# Fitting a minibinder to a Giardia trafficking protein

The target, a trafficking protein particle complex subunit from Giardia intestinalis, poses a problem of mixed chemistry. Its site combines helices bearing oily side chains, a strand with backbone groups available for hydrogen bonding, and scattered charges. A binder has to cover the nonpolar surface without stranding polar groups away from water.

Target sequence: MPPLQFYVYRRSGALLYFRAFEHADDAPMDMLAGLLFALRRSSVALTPGEDARLEFFKTDTYTCHIYETASGYWFVFLTRPESKPLSDELQAIYRDIFVPTVVKNLEWIPATSFQNNEAFTHALDLVVKNMPD

The 68-residue starting minibinder: MSEEEEEEFLRLLEEYDEIMEAIIELVEKIMEKNPNKNGIEIPEEDARQLGMLGKKLMEIIKEIKKRR

Computed backbone of the complex, before any changes:
């Protein structure tokens, strides 16, 4: 079962990249940024003494999978609610796609949009196409 | 900083606190219903409300940073 959408945000909530694979009309871009921001800000107060970061949450209509990088980016898949966790897949996208195609791109200004990066998009599409159901 | 600027800054800090309190109360309610702390179920209306509060908080933080 393929992901519905993929997002990269800065931890501040700014959207840097978006790709829809299904249901583009229903993509909750701004609401999702706010939601992730609220959850991150409240996590220390509600889980004191724990080092674990939220890896996913689910609603009736989707599961949101989250990987936060040390450099302050959120890599996010939205999937159908029954999907298994995709944190390892998000980490691999950061390591194997984002770093080579975006970070090492000399024209990219760090922490800004890379929406027009075709190499990133092509590699992302291949990974998503090959994901197991 | 002028007195007017200081009053506006203090109002932003008060608004920040009010929104953070609302967020924490809502998330605390959600977490009480979820035994798994790493992955949680969020009713869609709560997710919408958290998203709206989070957006407001992001904007307030931007305004605070402009006035520092």
């Amino acid at each position: 079962m393929p992901p519905l959408q993929f997002y990269v945000y800065r931890r501040s909530g700014a959207l840097l990249y978006f790709r829809a694979f299904e249901h583009a009309d229903d993509a909750p871009m701004d609401m999702l940024a706010g939601l992730l921001f609220a959850l991150r800000r409240s996590s220390v107060a509600l889980t004191p003494g724990e080092d674990a970061r939220l890896e996913f949450f689910k609603t009736d209509t989707y599961t949101c999978h989250i990987y936060e990088t040390a450099s302050g980016y959120w890599f996010v898949f939205l999937t159908r609610p029954e999907s298994k966790p995709l944190s390892d897949e998000l980490q691999a996208i950061y390591r194997d796609i984002f770093v080579p195609t975006v970070v090492k791109n000399l024209e990219w200004i760090p922490a800004t949009s890379f929406q027009n990066n075709e190499a990133f998009t092509h590699a992302l599409d291949l990974v998503v196409k090959n994901m197991p159901d | 900083m002028s007195e007017e600027e200081e009053e506006e800054f203090l109002r932003l800090l008060e608004e920040y606190d009010e929104i953070m309190e609302a967020i924490i109360e809502l998330v605390e309610k959600i977490m009480e219903k979820n035994p798994n702390k790493n992955g949680i179920e969020i009713p869609e209306e709560d997710a919408r409300q958290l998203g709206m509060l989070g957006k407001k908080l992001m904007e307030i933080i931007k305004e605070i940073k402009k006035r520092r």

The binder sets two helices against the target's helices and pairs a short strand with the target's strand. Each step mutates the parent sequence, meaning the best design so far, and is compared with it. All structures and binding outcomes here are a model's predictions, not measurements.

## Step 1: E41I

E41I, in the binder's strand, leaves predicted binding about the same. Glutamate lies against target K58, whereas isoleucine only grazes it. Neither that contact nor the negative charge seems to matter much, and the parent sequence stays.

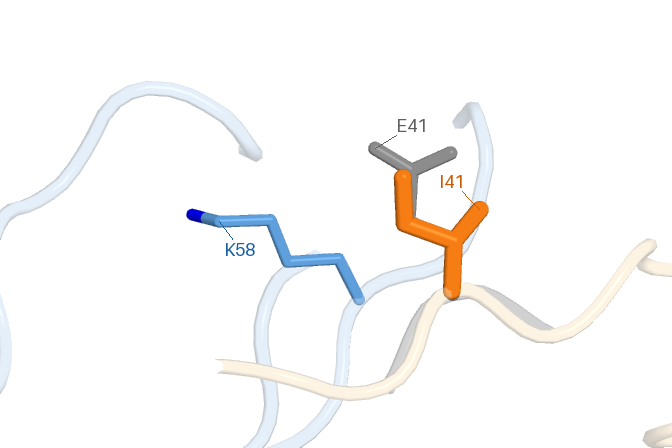
E41I beside target K58, with the old side chain gray, the new one orange and the target's residues blue. The close-ups each come from a single predicted structure, whose polar contacts are dashed; the text counts only contacts that most of the models share.

## Step 2: I40H

With I40H, one position earlier in the strand, the binder is predicted to bind worse. Histidine keeps isoleucine's contact with target L54 and its backbone hydrogen bond to target K58, and even reaches target F57. The likely drawback is chemical: a polar ring suits these oily neighbors less than a hydrocarbon does. I40 is retained.

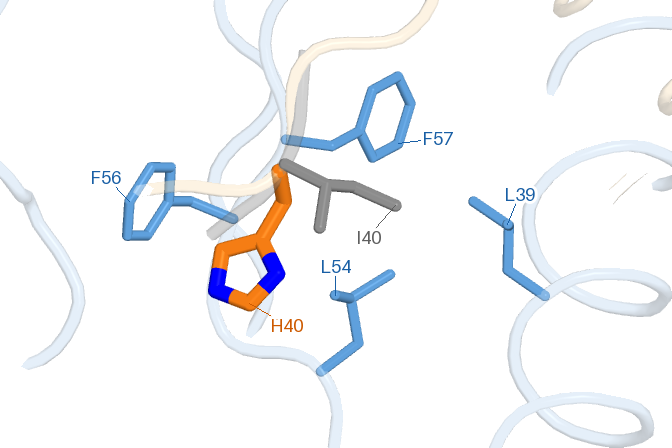
I40H with target L39, L54, F56 and F57.

## Step 3: K37P

The loop mutation K37P is expected neither to help nor to hurt. Lysine has no lasting contact with the target, and proline merely brushes target L54. The loop apparently tolerates a more rigid residue here, but the mutation is not kept.

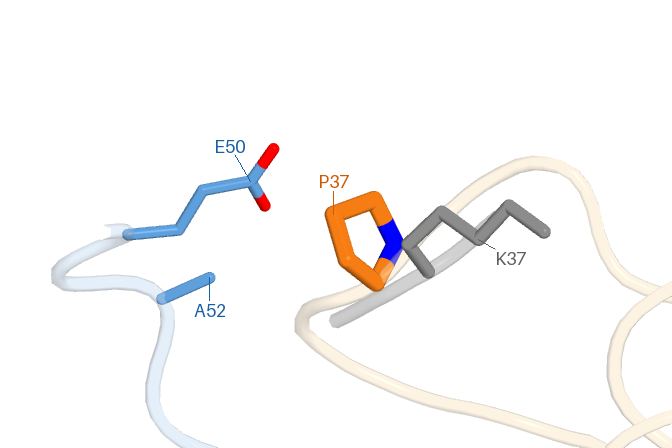
K37P with target E50 and A52.

## Step 4: G51Y

G51Y, in the second helix, makes the design far less likely to bind, by the model. Glycine sits just within reach of target M31, G34 and L35, while tyrosine presses against target D30 and M31. Binder N38 gains contact with target E55 and a backbone bond to target F56, but binder E44 and K55 lose their packing against target T61 and D30, respectively. The ring probably needs more room than the facing helices leave. Glycine stays.

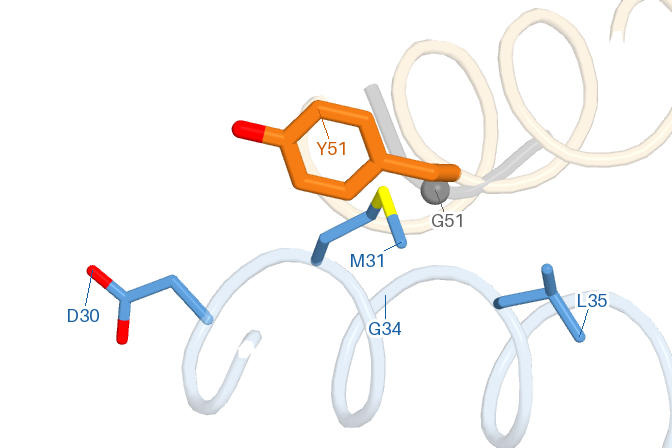
G51Y with target D30, M31, G34 and L35.

## Step 5: M58S

Further along that helix, M58S is expected to hurt binding. Methionine covers target A33 and F37. Serine still touches F37 and forms a hydrogen bond to the backbone of target S12, but it gives up A33. The new bond does not appear to repay the lost nonpolar coverage, so the parent sequence is unchanged.

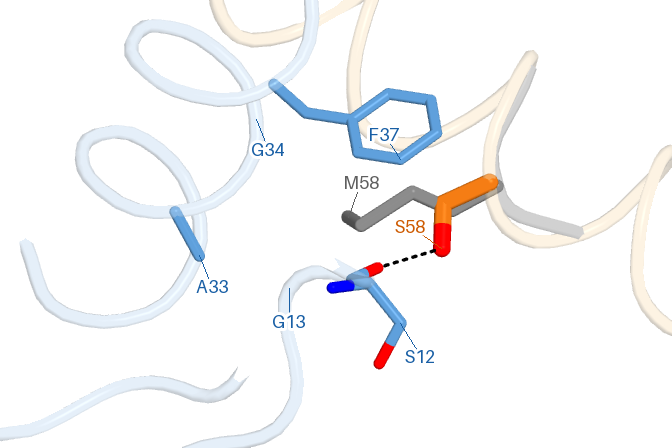
M58S with target S12, G13, A33, G34 and F37.

## Step 6: L57M + I61E

Together, L57M + I61E make no appreciable difference to predicted binding. Both second-helix positions stay against target F37, while the methionine also reaches target R41 and the glutamate forms a salt bridge with it. Meanwhile, binder Y16 loses its hydrogen bond to that arginine, and binder K55 leaves target D30. The gains and losses may cancel, and neither mutation is adopted.

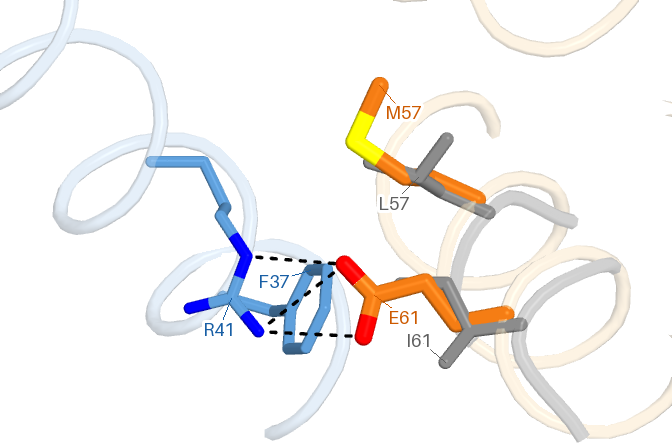
L57M + I61E with target F37 and R41.

## Step 7: I40L + K55N

The design carrying I40L + K55N is predicted to bind better. In the strand, leucine preserves the contact with target L54 and the backbone bond to target K58, and adds a backbone bond to target F56. In the second helix, asparagine trades lysine's packing on target D30 for a hydrogen bond to the backbone of target G34. Binder N38 also engages target E55 and F56, while binder E44 stops packing against target T61.

Leucine may let the strands pair more fully, and asparagine's short amide suits a nearby backbone, but the credit cannot be divided between them. This design becomes the parent sequence.

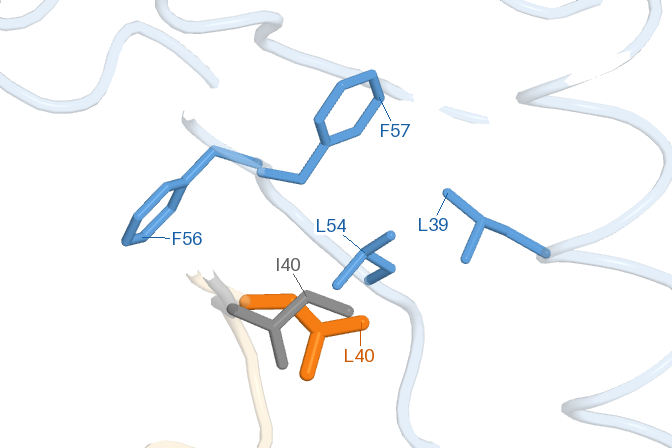
I40L with target L39, L54, F56 and F57.

## Step 8: N38Q + E41Q

By the model, N38Q + E41Q leaves the binder about as likely to bind as before. Loop residue 38 loses its backbone bonds to target E55 and F56 and now only skims them. Glutamine 41 rests against target K58 as glutamate did, and binder E44 packs against target T61 again. The backbone bonds at position 38 therefore look dispensable in this setting. The pair is set aside.

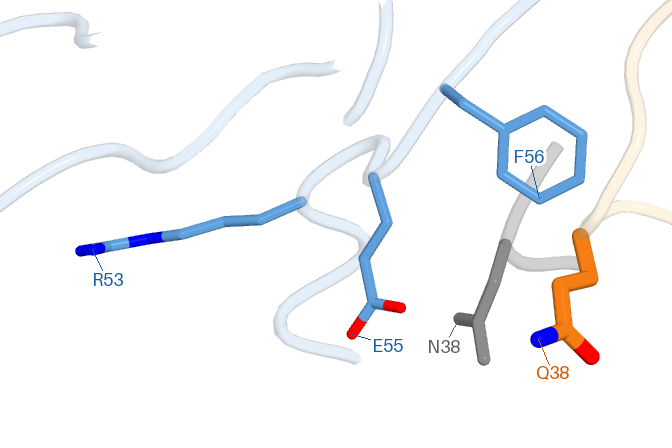
N38Q with target R53, E55 and F56.

## Step 9: G51S + M58L

Combining G51S + M58L in the second helix lowers the predicted likelihood of binding. Serine fits against target M31 and L35 and hydrogen bonds to the backbone of M31, both firmer contacts than glycine's. Leucine keeps methionine's contacts with target G13 and F37 but misses target A33. Binder L50 gains target A38, and binder M52 loses target M31. Crowding at 51, shorter reach at 58, or both could be responsible, and neither mutation goes forward.

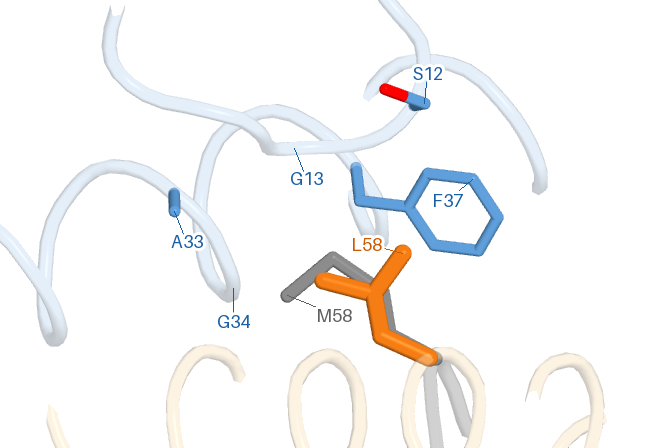
M58L with target S12, G13, A33, G34 and F37.

## Step 10: L40Q

L40Q is predicted to bind much worse. Glutamine keeps the backbone bond to target K58 but loses both the packing against target L54 and the bond to target F56. Binder N38's backbone bonds disappear too, as does binder I24's contact with target A45, although binder E44 regains its packing on target T61. As with histidine, a polar side chain seems poorly suited to anchoring the strand in this hydrophobic spot. Leucine remains.

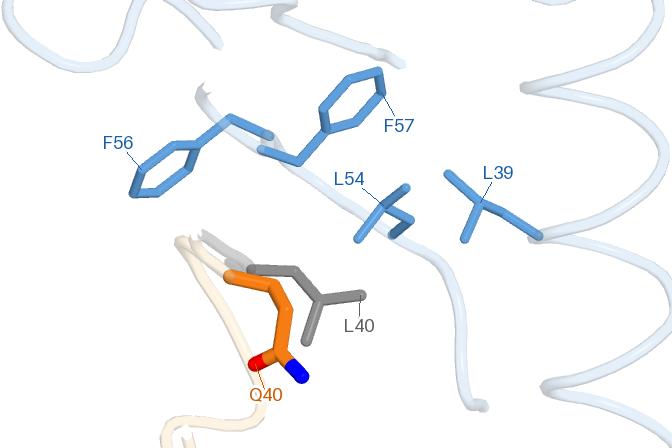
L40Q with target L39, L54, F56 and F57.

## Step 11: L40D + A47Y

For L40D + A47Y, the model makes binding far less likely. It cannot place this binder reliably, so the new contacts are unknown. Aspartate would bring a charge to where leucine meets target L54. Tyrosine would add bulk in the second helix, where alanine lightly touches target L35, T59 and Y62. Either could be disruptive, and the parent sequence stands.

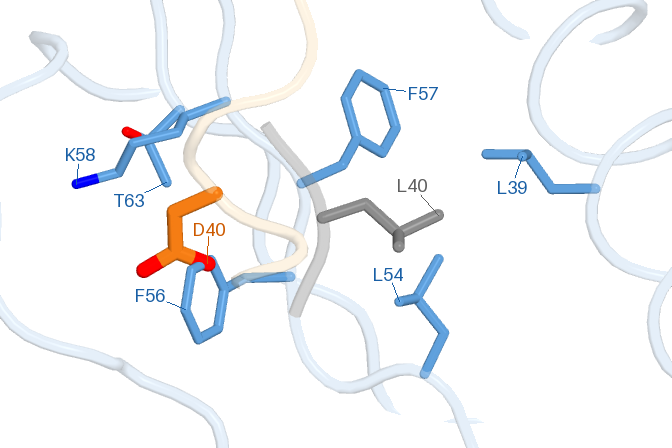
L40D, with the variant laid onto the earlier design's pose, near target L39, L54, F56, F57, K58 and T63.

## Step 12: G51W

G51W is expected to hurt binding severely. Tryptophan lies against target M31 and L35, which glycine scarcely touches, but binder M52 loses target M31 and binder N55 loses its bond to target G34. Like tyrosine, it plausibly wedges the helices apart at its neighbors' expense. The mutation is dropped.

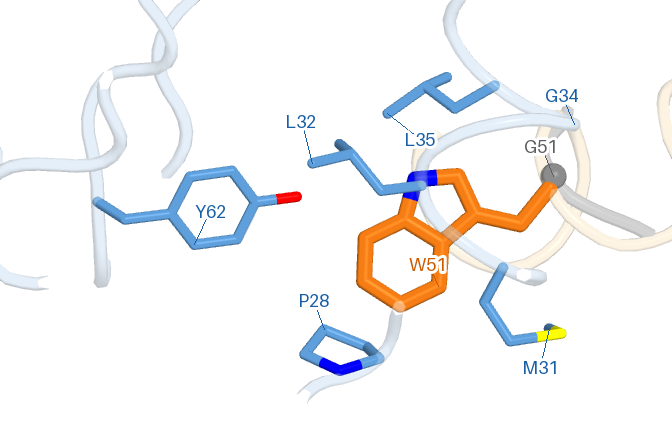
G51W with target P28, M31, L32, G34, L35 and Y62.

## Step 13: E44N

Predicted binding holds steady with E44N, in the second helix. Glutamate hydrogen bonds to target T59 and T61. Asparagine keeps the bond to T59 and exchanges T61 for target D60, touching it and bonding to its backbone. This polar loop of the target seems to accept either arrangement, and E44 is left in place.

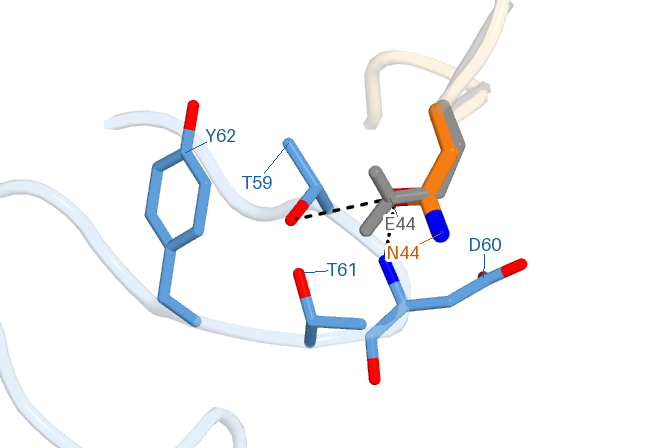
E44N with target T59, D60, T61 and Y62.

## Step 14: M31W

M31W, in the binder's first helix, makes binding more likely, by the model. Methionine hardly reaches target L46, whereas tryptophan spreads across target S43, L46 and T47. Binder I24 loses its contact with target A45. The broad ring probably helps by covering surface that methionine left open, so a large side chain has room to be useful here. W31 joins the parent sequence.

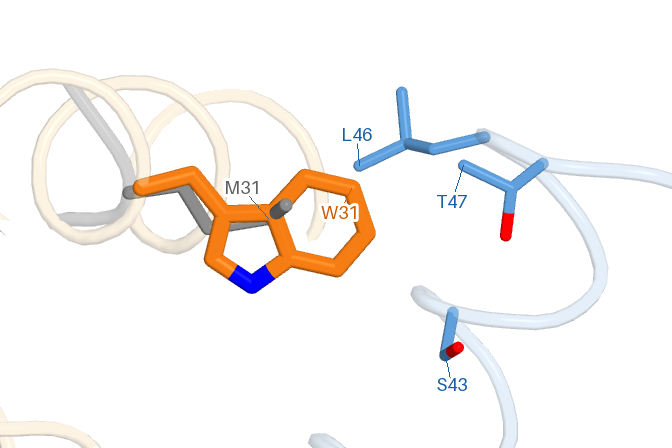
M31W with target S43, L46 and T47.

## Step 15: E28S + M58V

The double mutation E28S + M58V is predicted to bind worse. In the first helix, serine retains only a trace of glutamate's contact with target L46. In the second, valine touches target F37 but not A33. Binder I24 recovers target A45. Both mutations shorten a packing side chain, so either may contribute, though every replacement for M58 has lost A33. Neither is kept.

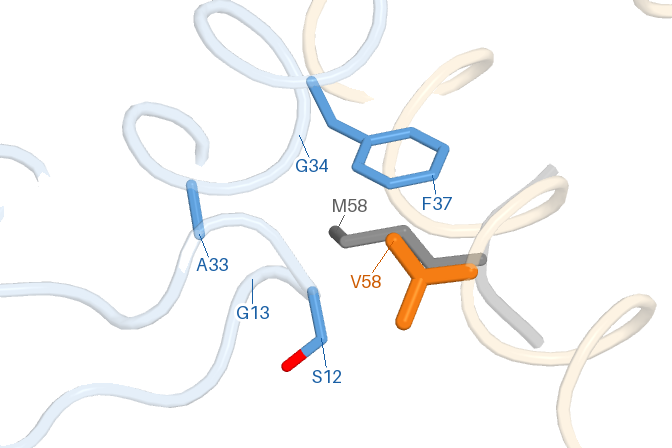
M58V with target S12, G13, A33, G34 and F37.

## Step 16: P35G

P35G, in the binder's loop, is expected to hurt. Neither residue makes sustained contact with the target, so direct contacts do not explain the result. Elsewhere, binder W31 loses target S43 and binder N38 stops packing against target E55, while binder I24 regains target A45. Proline's rigidity may help position its neighbors, and it stays.

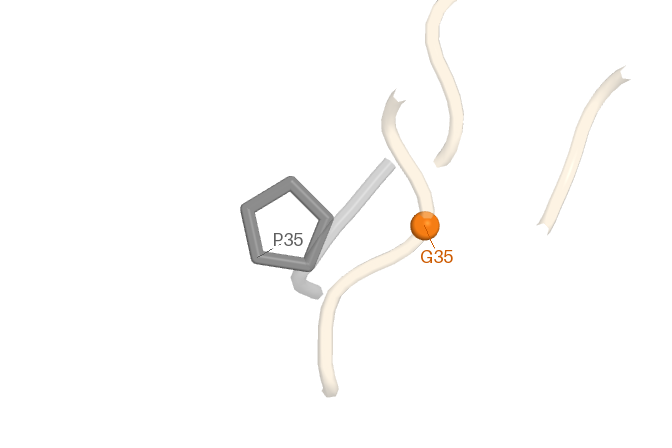
P35G, with the old binder laid onto the new pose and no target residue close enough to be drawn.

## The resulting design

The best design carries M31W + I40L + K55N. It is predicted to bind far better than the starting minibinder, and the model is confident in its interface.

Final sequence: MSEEEEEEFLRLLEEYDEIMEAIIELVEKIWEKNPNKNGLEIPEEDARQLGMLGNKLMEIIKEIKKRR

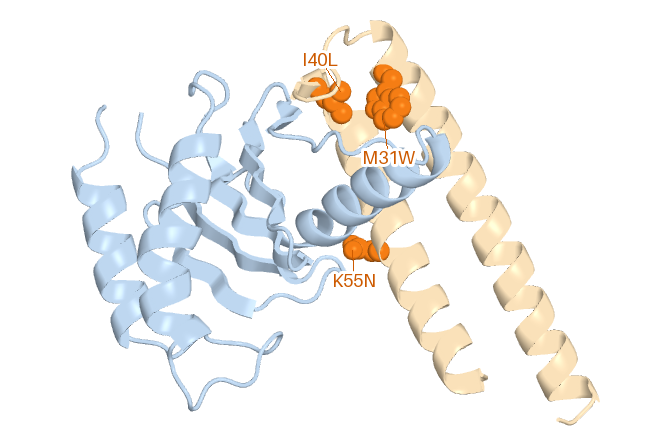
The final complex, with the target pale blue, the binder pale orange and side chains that differ from the start as orange spheres.

## What this target wants from a binder

The predictions favor a strand that pairs with the backbone of target F56 and K58, anchored by aliphatic side chains: binder L40 against target L54, and binder I42 against target L39 and F57. Polar replacements at 40 are best avoided.

On the first helix, they favor tryptophan at 31, covering target S43, L46 and T47 beside binder I24, V27 and E28. On the second, they favor glycine at 51, where aromatic rings are strongly disfavored, and a long nonpolar methionine at 58 that spans target A33 and F37. Binder N55 bonds to the backbone of target D30 and G34, though its benefit is seen only together with L40.

Proline is preferred to glycine at binder position 35, while positions 37, 38, 41 and 44 tolerate the substitutions tried. Overall, the model favors side chains matched to the local space and polarity, and an added hydrogen bond or salt bridge does not by itself ensure better predicted binding.